# Design review: a nanobody against a Eubacteriales protein

The target is a large polyvalent protein associated domain-containing protein from Eubacteriales, possibly just one domain of it.

Target sequence: MSDIEEILAALTPKWFDRATVYTGSEGEFRYRFRREKETVSAAVYTRLCYEKAEDVEEREFPRDEQGVESLRQWVAERYQSFLSSNKG

Starting nanobody (VHH): QVQLQESGGGLVQAGGSLRLSCAASAAIDDIAYVGWYRQAPGKERAAAAAANDDGGQYAADSVKGRFTISRDNAKNTVYLQMNSLKPEDTAVYYCAAVSFSDTLRVYWGQGTQVTVSS

A model of the two together, with the target as the first chain:
């Protein structure tokens, strides 16, 4: 059973104040967020750690309500693409 | 390990009200989100209502205006007030909480049955 929808629903601009880097996974689908002053970087990948993975997709989002909503949608779309490609 | 336990379900007639409770076995200081989910017979579990720790709230269109989330911090308990209940609200209701520690984590309750008769 996937928890990714609940994880994404919890993300808000204020929530990103808790730490600089956040990581998690859903099976082989892995994600990492890095907080900046005005933005959040989001990365998705499937193998190895973030620093060594060769399939990293990464995007930067504004750290406001609209930016975090775009981040949620982007990660959800990447997860669905991962499921469809059977790259698990 | 913190566990969540739902209570307050039962049988109620259409138009009635119920209040569900979700109690944590220990204080969870880092809860960023609490959600109530429901699974009707033959359907997948879906979000009904949720609240973030910054005051943001969500309600599915089918329950908007009828379901309200509240908290009692002294009791480490979250409530779902359900008013104007309809037979289509019949489902098992689950609470979920998202917290931060060294990684993101979701806690789930075991579920409580709500049955709304016509």
């Amino acid at each position: 059973m996937s928890d990714i929808e609940e994880i994404l629903a919890a993300l808000t601009p204020k929530w990103f104040d808790r730490a600089t880097v956040y990581t998690g996974s859903e099976g082989e689908f892995r994600y990492r967020f890095r907080r900046e002053k005005e933005t959040v970087s989001a990365a998705v990948y499937t193998r190895l750690c973030y620093e060594k993975a060769e399939d990293v997709e990464e995007r930067e989002f504004p750290r406001d309500e609209q930016g975090v909503e775009s981040l949620r949608q982007w990660v959800a779309e990447r997860y669905q693409s991962f499921l469809s490609s059977n790259k698990g | 390990q913190v566990q969540l336990q739902e209570s307050g379900g039962g049988l109620v007639q259409a138009g009635g009200s119920l209040r569900l409770s979700c109690a944590a076995s220990a204080a969870i200081d880092d809860i960023a989100y609490v959600g109530w989910y429901r699974q009707a017979p033959g359907k997948e579990r879906a979000a009904a209502a949720a609240a973030n720790d910054d005051g943001g709230q969500y309600a599915a269109d089918s329950v908007k205006g009828r379901f309200t989330i509240s908290r009692d911090n002294a009791k480490n308990t979250v409530y779902l007030q359900m008013n104007s209940l309809k037979p289509e609200d019949t489902a098992v209701y689950y609470c979920a909480a998202v917290s931060f520690s060294d990684t993101l984590r979701v806690y789930w309750g075991q579920g409580t049955q709500v049955t709304v008769s016509s």

Numbering is sequential along each chain and follows no antibody scheme. On the target, the site combines a helical face (D3, E6, I7, A10), further helical residues (K14, W15, R18) and strand aromatics (Y22, Y31).

The starting binder covers much of this with CDR3: V98 and V106 lie on the helical face, while F100 and L104 meet target W15. CDR1 contributes A32 and Y33, and binder D30 and D53 form salt bridges with target R18. Framework residues Y37, R45 and W108 rest near the target's N-terminus.

All structures and outcomes here are computed, not measured in a lab.

## 1. I31->E + A32->L

For the I31->E + A32->L variant, predicted binding is worse. In the starting CDR1, A32 rests against target W15, and I31 has no consistent contact. The candidate cannot be placed reliably, so its contacts are unknown. Leucine may crowd the tryptophan, or the new charge may unsettle the loop.

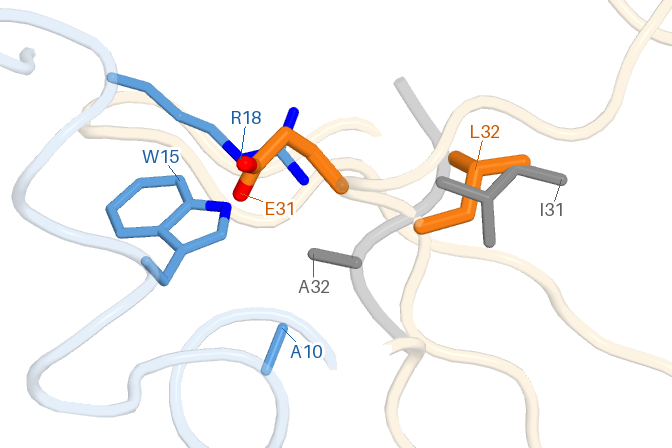
I31->E + A32->L overlaid on the earlier pose, with old side chains gray, new ones orange and target A10, W15 and R18 blue. Each close-up shows one of several predicted models, with close polar atoms joined by dashes; the text counts only contacts that most of the models share.

## 2. Y33->L + F100->A

The thing to know about Y33->L + F100->A is that it greatly weakens the predicted interaction. Binder Y33 covers target A9 and A10, while binder F100 meets target W15 and Y22. With both rings gone, no dependable arrangement emerges. Lost aromatic surface is a plausible cause, though each swap's share is unknown.

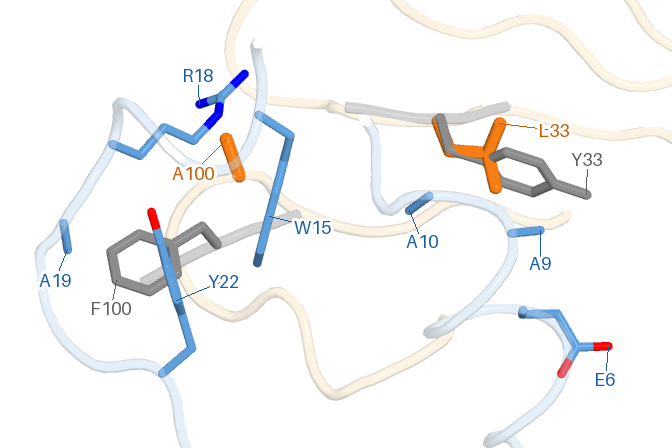
Y33->L + F100->A overlaid on the earlier pose, near target A9, A10, W15 and Y22.

## 3. A32->F

For A32->F, the computed verdict is an impaired binder. A bulky ring replaces the methyl group touching target W15, and the binding geometry becomes uncertain. This single swap suggests that CDR1 has little spare room here.

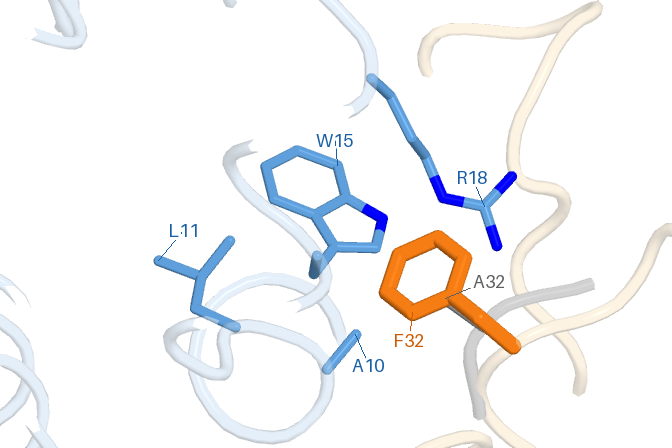
A32->F overlaid on the earlier pose, near target A10, L11, W15 and R18.

## 4. Y33->I + F100->L

If Y33->I + F100->L is made, the binder is expected to bind worse. Both replacements are hydrophobic, but they lack the flat faces that lie on target A9 and A10 and on target W15 and Y22. Their own contacts are unresolved. Hydrophobicity alone seems insufficient at one or both positions.

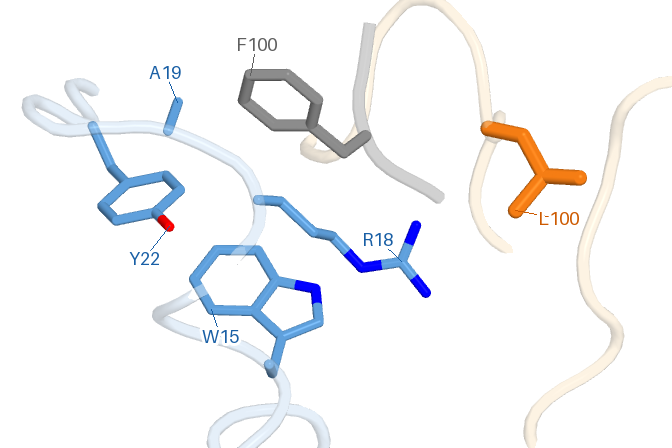
The F100->L swap overlaid on the earlier pose, near target W15, R18 and Y22.

## 5. Y33->W

With Y33->W introduced, predicted affinity falls. Tryptophan keeps an aromatic group at the position facing target A9 and A10, yet the complex has no trustworthy pose. The larger ring may fit poorly against the helix, or the tyrosine hydroxyl may matter.

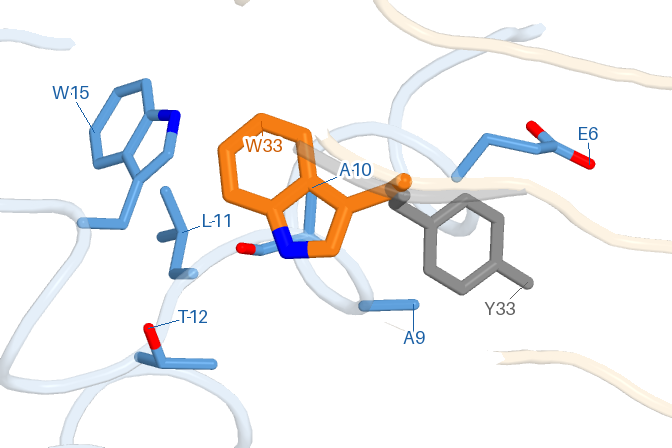
Y33->W overlaid on the earlier pose, near target E6, A9, A10 and W15.

## 6. V98->A

For the V98->A variant, modelled binding is far worse. Valine sits against target E6 and A10, and alanine removes both its methyl branches. The new contacts are uncertain, but a gap between CDR3 and the helix would account for the loss.

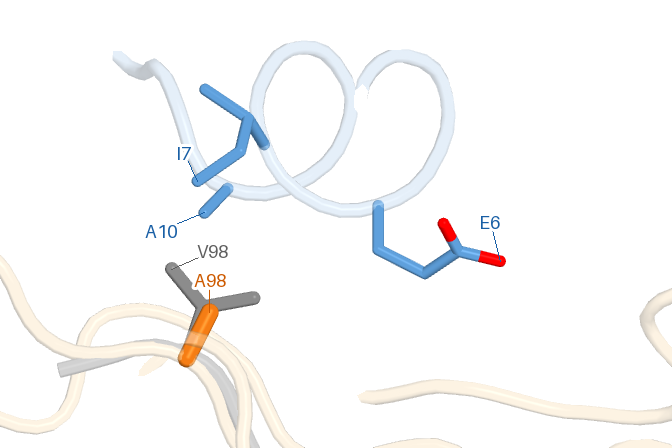
V98->A overlaid on the earlier pose, near target E6, I7 and A10.

## 7. Y33->Q

Y33->Q sharply weakens the predicted interaction. A flexible polar chain replaces the ring over target A9 and A10, and the binder finds no clear placement. Alanine side chains offer no hydrogen-bond partners, so glutamine probably gives up packing for little return.

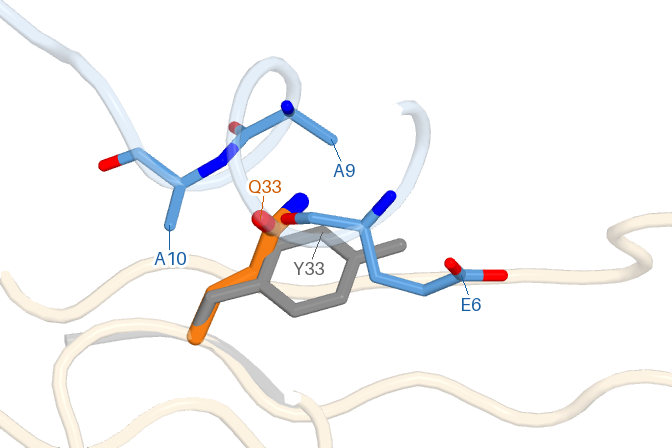
Y33->Q overlaid on the earlier pose, near target E6, A9 and A10.

## 8. R105->Y + V106->I

For R105->Y + V106->I, the computed verdict is an impaired binder. In the running best, R105 only grazes target I7, whereas V106 lies against target D3, E6 and I7. The candidate loses a positive charge near an acidic helix and gains bulk. Its pose is too uncertain to show which change matters.

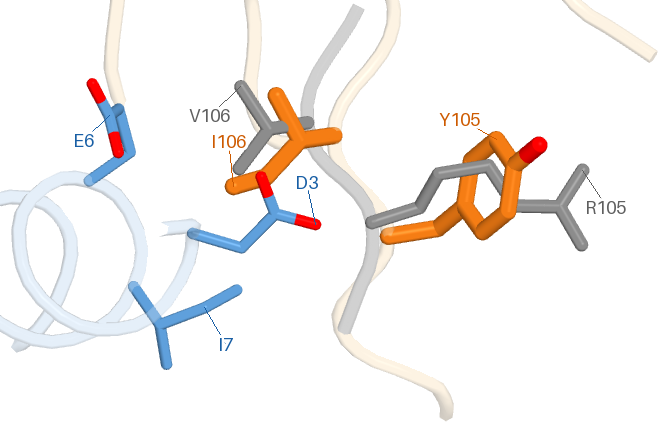
R105->Y + V106->I beside target D3, E6 and I7.

## 9. V106->N

If V106->N is made, the binder is expected to bind much worse. Valine offers a nonpolar surface to target D3, E6 and I7. Asparagine is similar in size, but its amide is costly to bury without partners. That may explain the result, although no reliable structure confirms it.

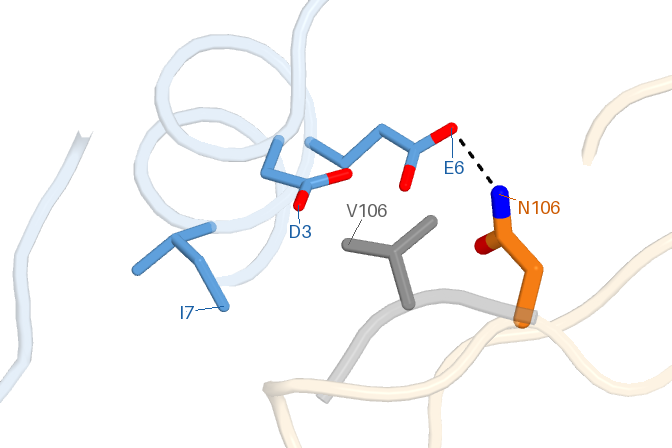
V106->N beside target D3, E6 and I7.

## 10. V98->T

With V98->T introduced, predicted affinity falls. Threonine keeps the branched shape that meets target E6 and A10 but trades a methyl for a hydroxyl. Its contacts are undetermined, though the close match in shape points to polarity as the problem.

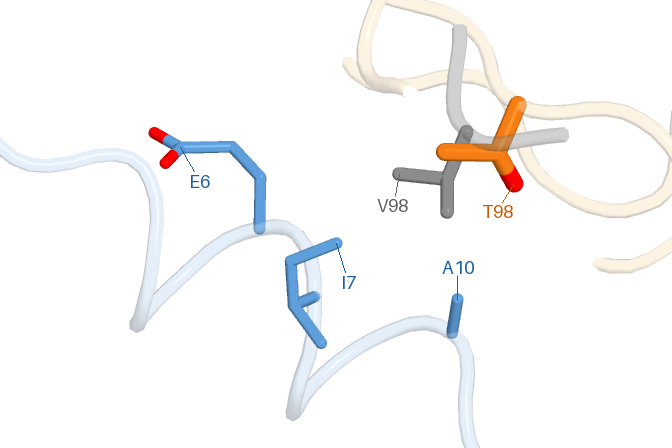
V98->T overlaid on the earlier pose, near target E6, I7 and A10.

## 11. V98->F

For the V98->F variant, modelled binding is far worse. Phenylalanine is nonpolar but much larger than the valine beside target E6 and A10, and no convincing complex results. Together with the alanine result, this suggests a space that needs filling but cannot hold a ring.

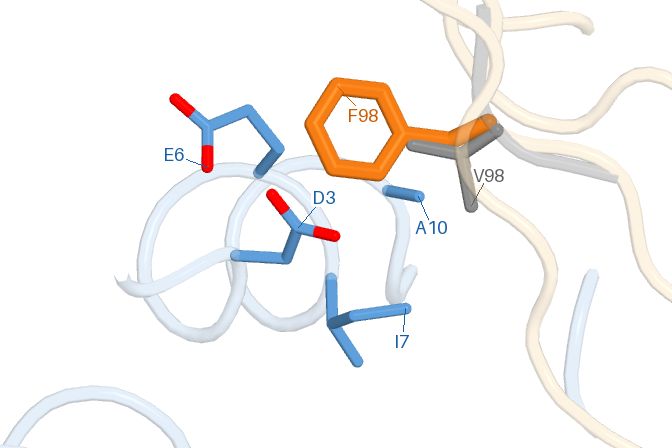
V98->F overlaid on the earlier pose, near target D3, E6, I7 and A10.

## 12. F100->D + L104->V

The thing to know about F100->D + L104->V is that it weakens the predicted interaction. Binder F100 touches target W15 and Y22, and binder L104 reaches target I7, W15 and Y31. Adding a charge and shortening the leucine could each disrupt this hydrophobic cluster. The uncertain pose cannot separate them.

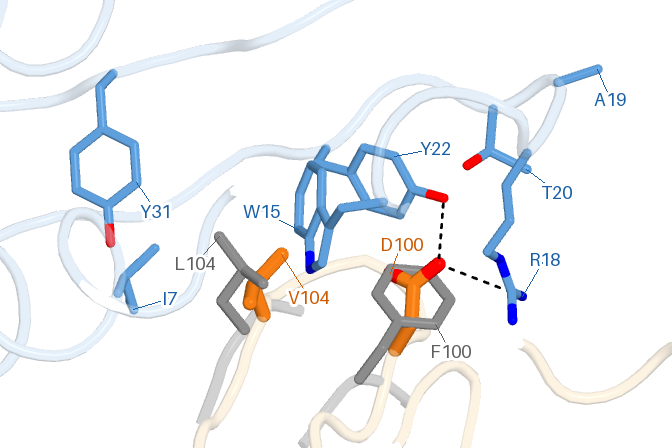
F100->D + L104->V beside target I7, W15, R18, Y22 and Y31.

## 13. F100->D + L104->I

For F100->D + L104->I, the computed verdict is a severely impaired binder. The ring on target W15 and Y22 is again removed, and placement is again unreliable. Only position 104 differs from the previous candidate, so isoleucine may fit less well than valine, at least alongside D100.

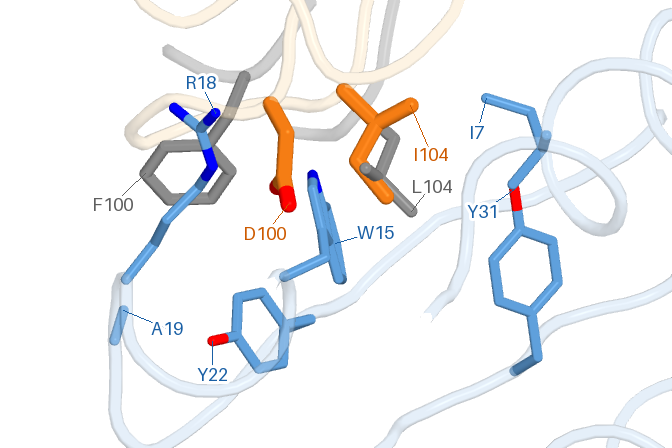
F100->D + L104->I overlaid on the earlier pose, near target I7, W15, Y22 and Y31.

## 14. V98->N

If V98->N is made, the binder is expected to bind much worse. No firm contacts can be assigned in place of those with target E6 and A10. Asparagine is polar and also abandons valine's shape, which may be why it costs more than threonine. The starting design remains the running best.

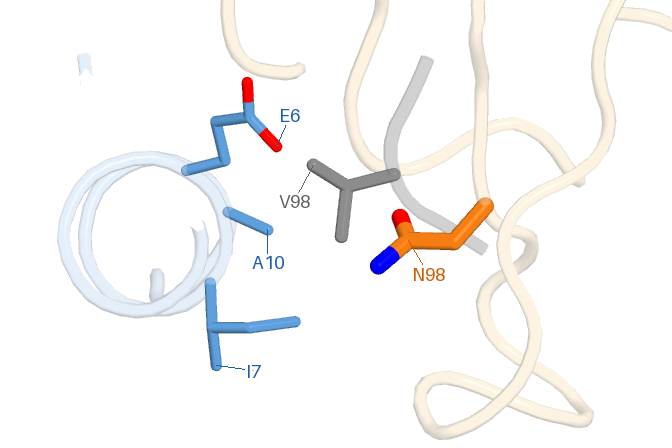
V98->N beside target E6, I7 and A10.

## 15. D102->E + V106->L

With D102->E + V106->L introduced, predicted affinity rises, and both CDR3 swaps enter the running best. Binder D102 has no persistent contact, whereas E102 forms a backbone-to-backbone hydrogen bond with T23 on a target strand. Since that bond uses the main chain, glutamate may act through loop shape.

Binder L106 keeps target D3 and E6 but loses I7. Elsewhere, binder Y37 gains a hydrogen bond to target E6, binder V98 reaches target W15, and binder W108 lets go of target D3 and E6. The interface appears to resettle, and neither swap can take sole credit.

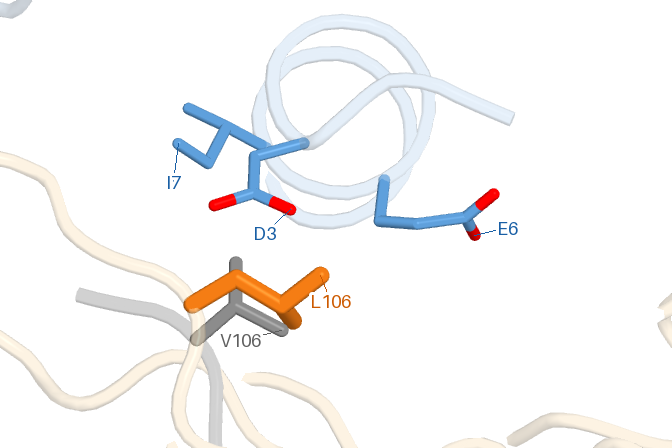
The V106->L swap beside target D3, E6 and I7.

## 16. Y33->S + F100->L

For the Y33->S + F100->L variant, predicted binding is worse, so neither swap is kept. Serine still touches target A10, as tyrosine does. In the running best, F100 now lies against target W15 and R18, but leucine retains only W15. Binder V98 also loses that tryptophan. The smaller side chains seem to cover the site less fully.

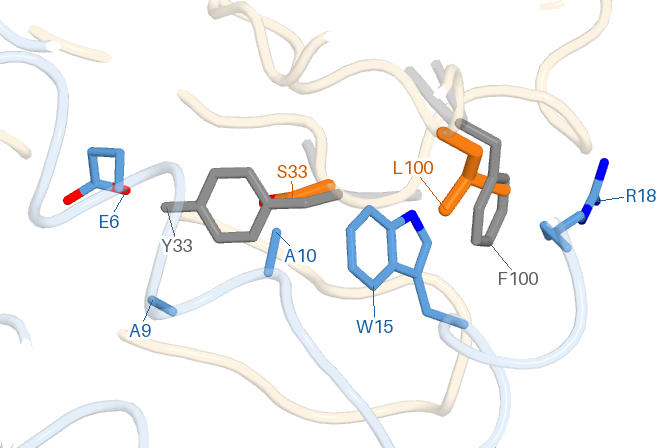
Y33->S + F100->L beside target E6, A10, W15 and R18.

## 17. F100->Y

F100->Y strengthens the predicted interaction and joins the running best. Tyrosine preserves the ring's contacts with target W15 and R18, partners that suit an aromatic face. In CDR2, binder D53 gains a hydrogen bond to target T12. The added hydroxyl shows no bond of its own to the target, so local contacts do not explain the gain.

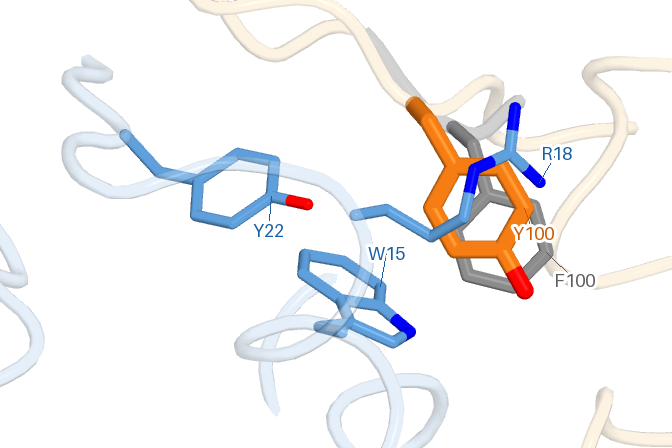
F100->Y beside target W15, R18 and Y22.

## 18. A32->F

For A32->F on the updated running best, the computed verdict is a severely impaired binder. The ring keeps alanine's contact with target W15 and adds target A10. However, binder N52 and D53 lose their packing and hydrogen bond, respectively, with target T12. The extra bulk probably pushes CDR2 away, and alanine stays.

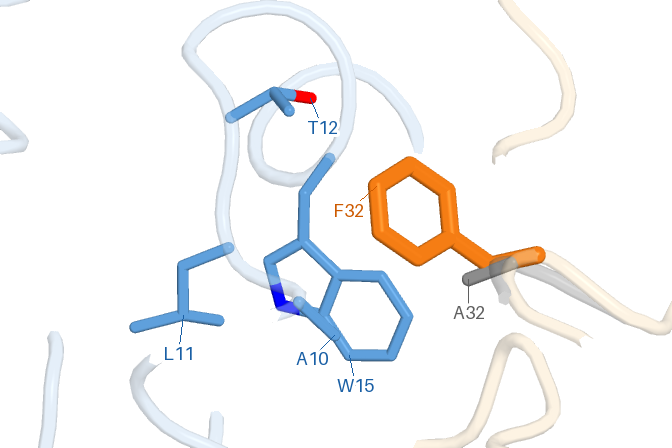
A32->F beside target A10, L11, T12 and W15.

## 19. V98->I

With V98->I introduced, predicted affinity rises, and the swap is kept. Valine in the running best touches target W15, and isoleucine holds that contact while reaching target I7. One extra carbon seems to fill the space while preserving a branched, nonpolar shape.

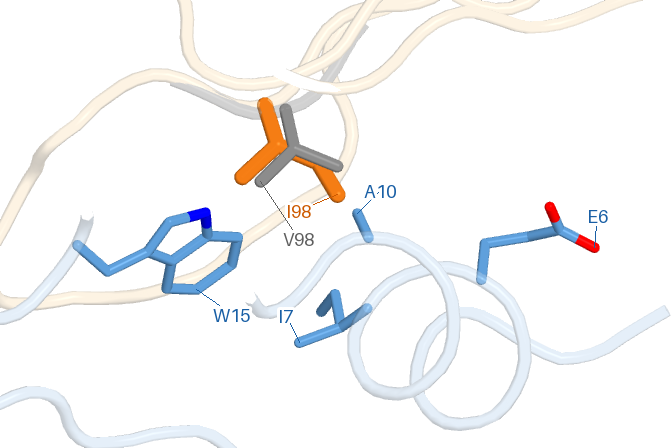
V98->I beside target E6, I7, A10 and W15.

## The final design

Candidate 19 is the overall best, carrying V98->I + F100->Y + D102->E + V106->L. It is predicted to bind far better than the start, with a confidently modelled interface.

Final sequence: QVQLQESGGGLVQAGGSLRLSCAASAAIDDIAYVGWYRQAPGKERAAAAAANDDGGQYAADSVKGRFTISRDNAKNTVYLQMNSLKPEDTAVYYCAAISYSETLRLYWGQGTQVTVSS

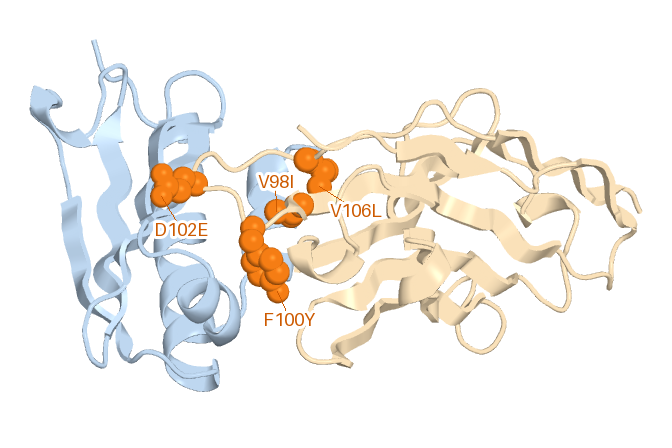
The whole final complex, with the target pale blue, the binder pale orange and side chains changed from the start as orange spheres.

## What this target wants

The predictions favor close nonpolar packing around target I7 and W15, supplied mainly by CDR3. Binder position 98 does best with isoleucine, then valine, while alanine, phenylalanine and polar replacements all lose ground. Position 100 favors a ring against target W15 and R18, with tyrosine ahead of phenylalanine.

Binder L104 touches target I7, W15, Y22 and F33 and, like E102, pairs its backbone with target T23. Leucine looks worth keeping there, though its replacements appear only alongside F100->D. Position 106 appears to want an aliphatic side chain, with leucine favored in combination with E102.

In CDR1, the predictions favor a small alanine at 32 and tyrosine at 33, which in the final model covers target A10 and hydrogen-bonds to target E6. Polar contacts surround this core: binder D30 with target R18, binder D53 with target T12, and binder Y37 with target E6. No swap tests them directly.

The changes to avoid, on these predictions, are bulk at binder position 32, replacing the tyrosine at 33, a ring at 98, polar groups at 98 or 106, and probably loss of the ring at 100.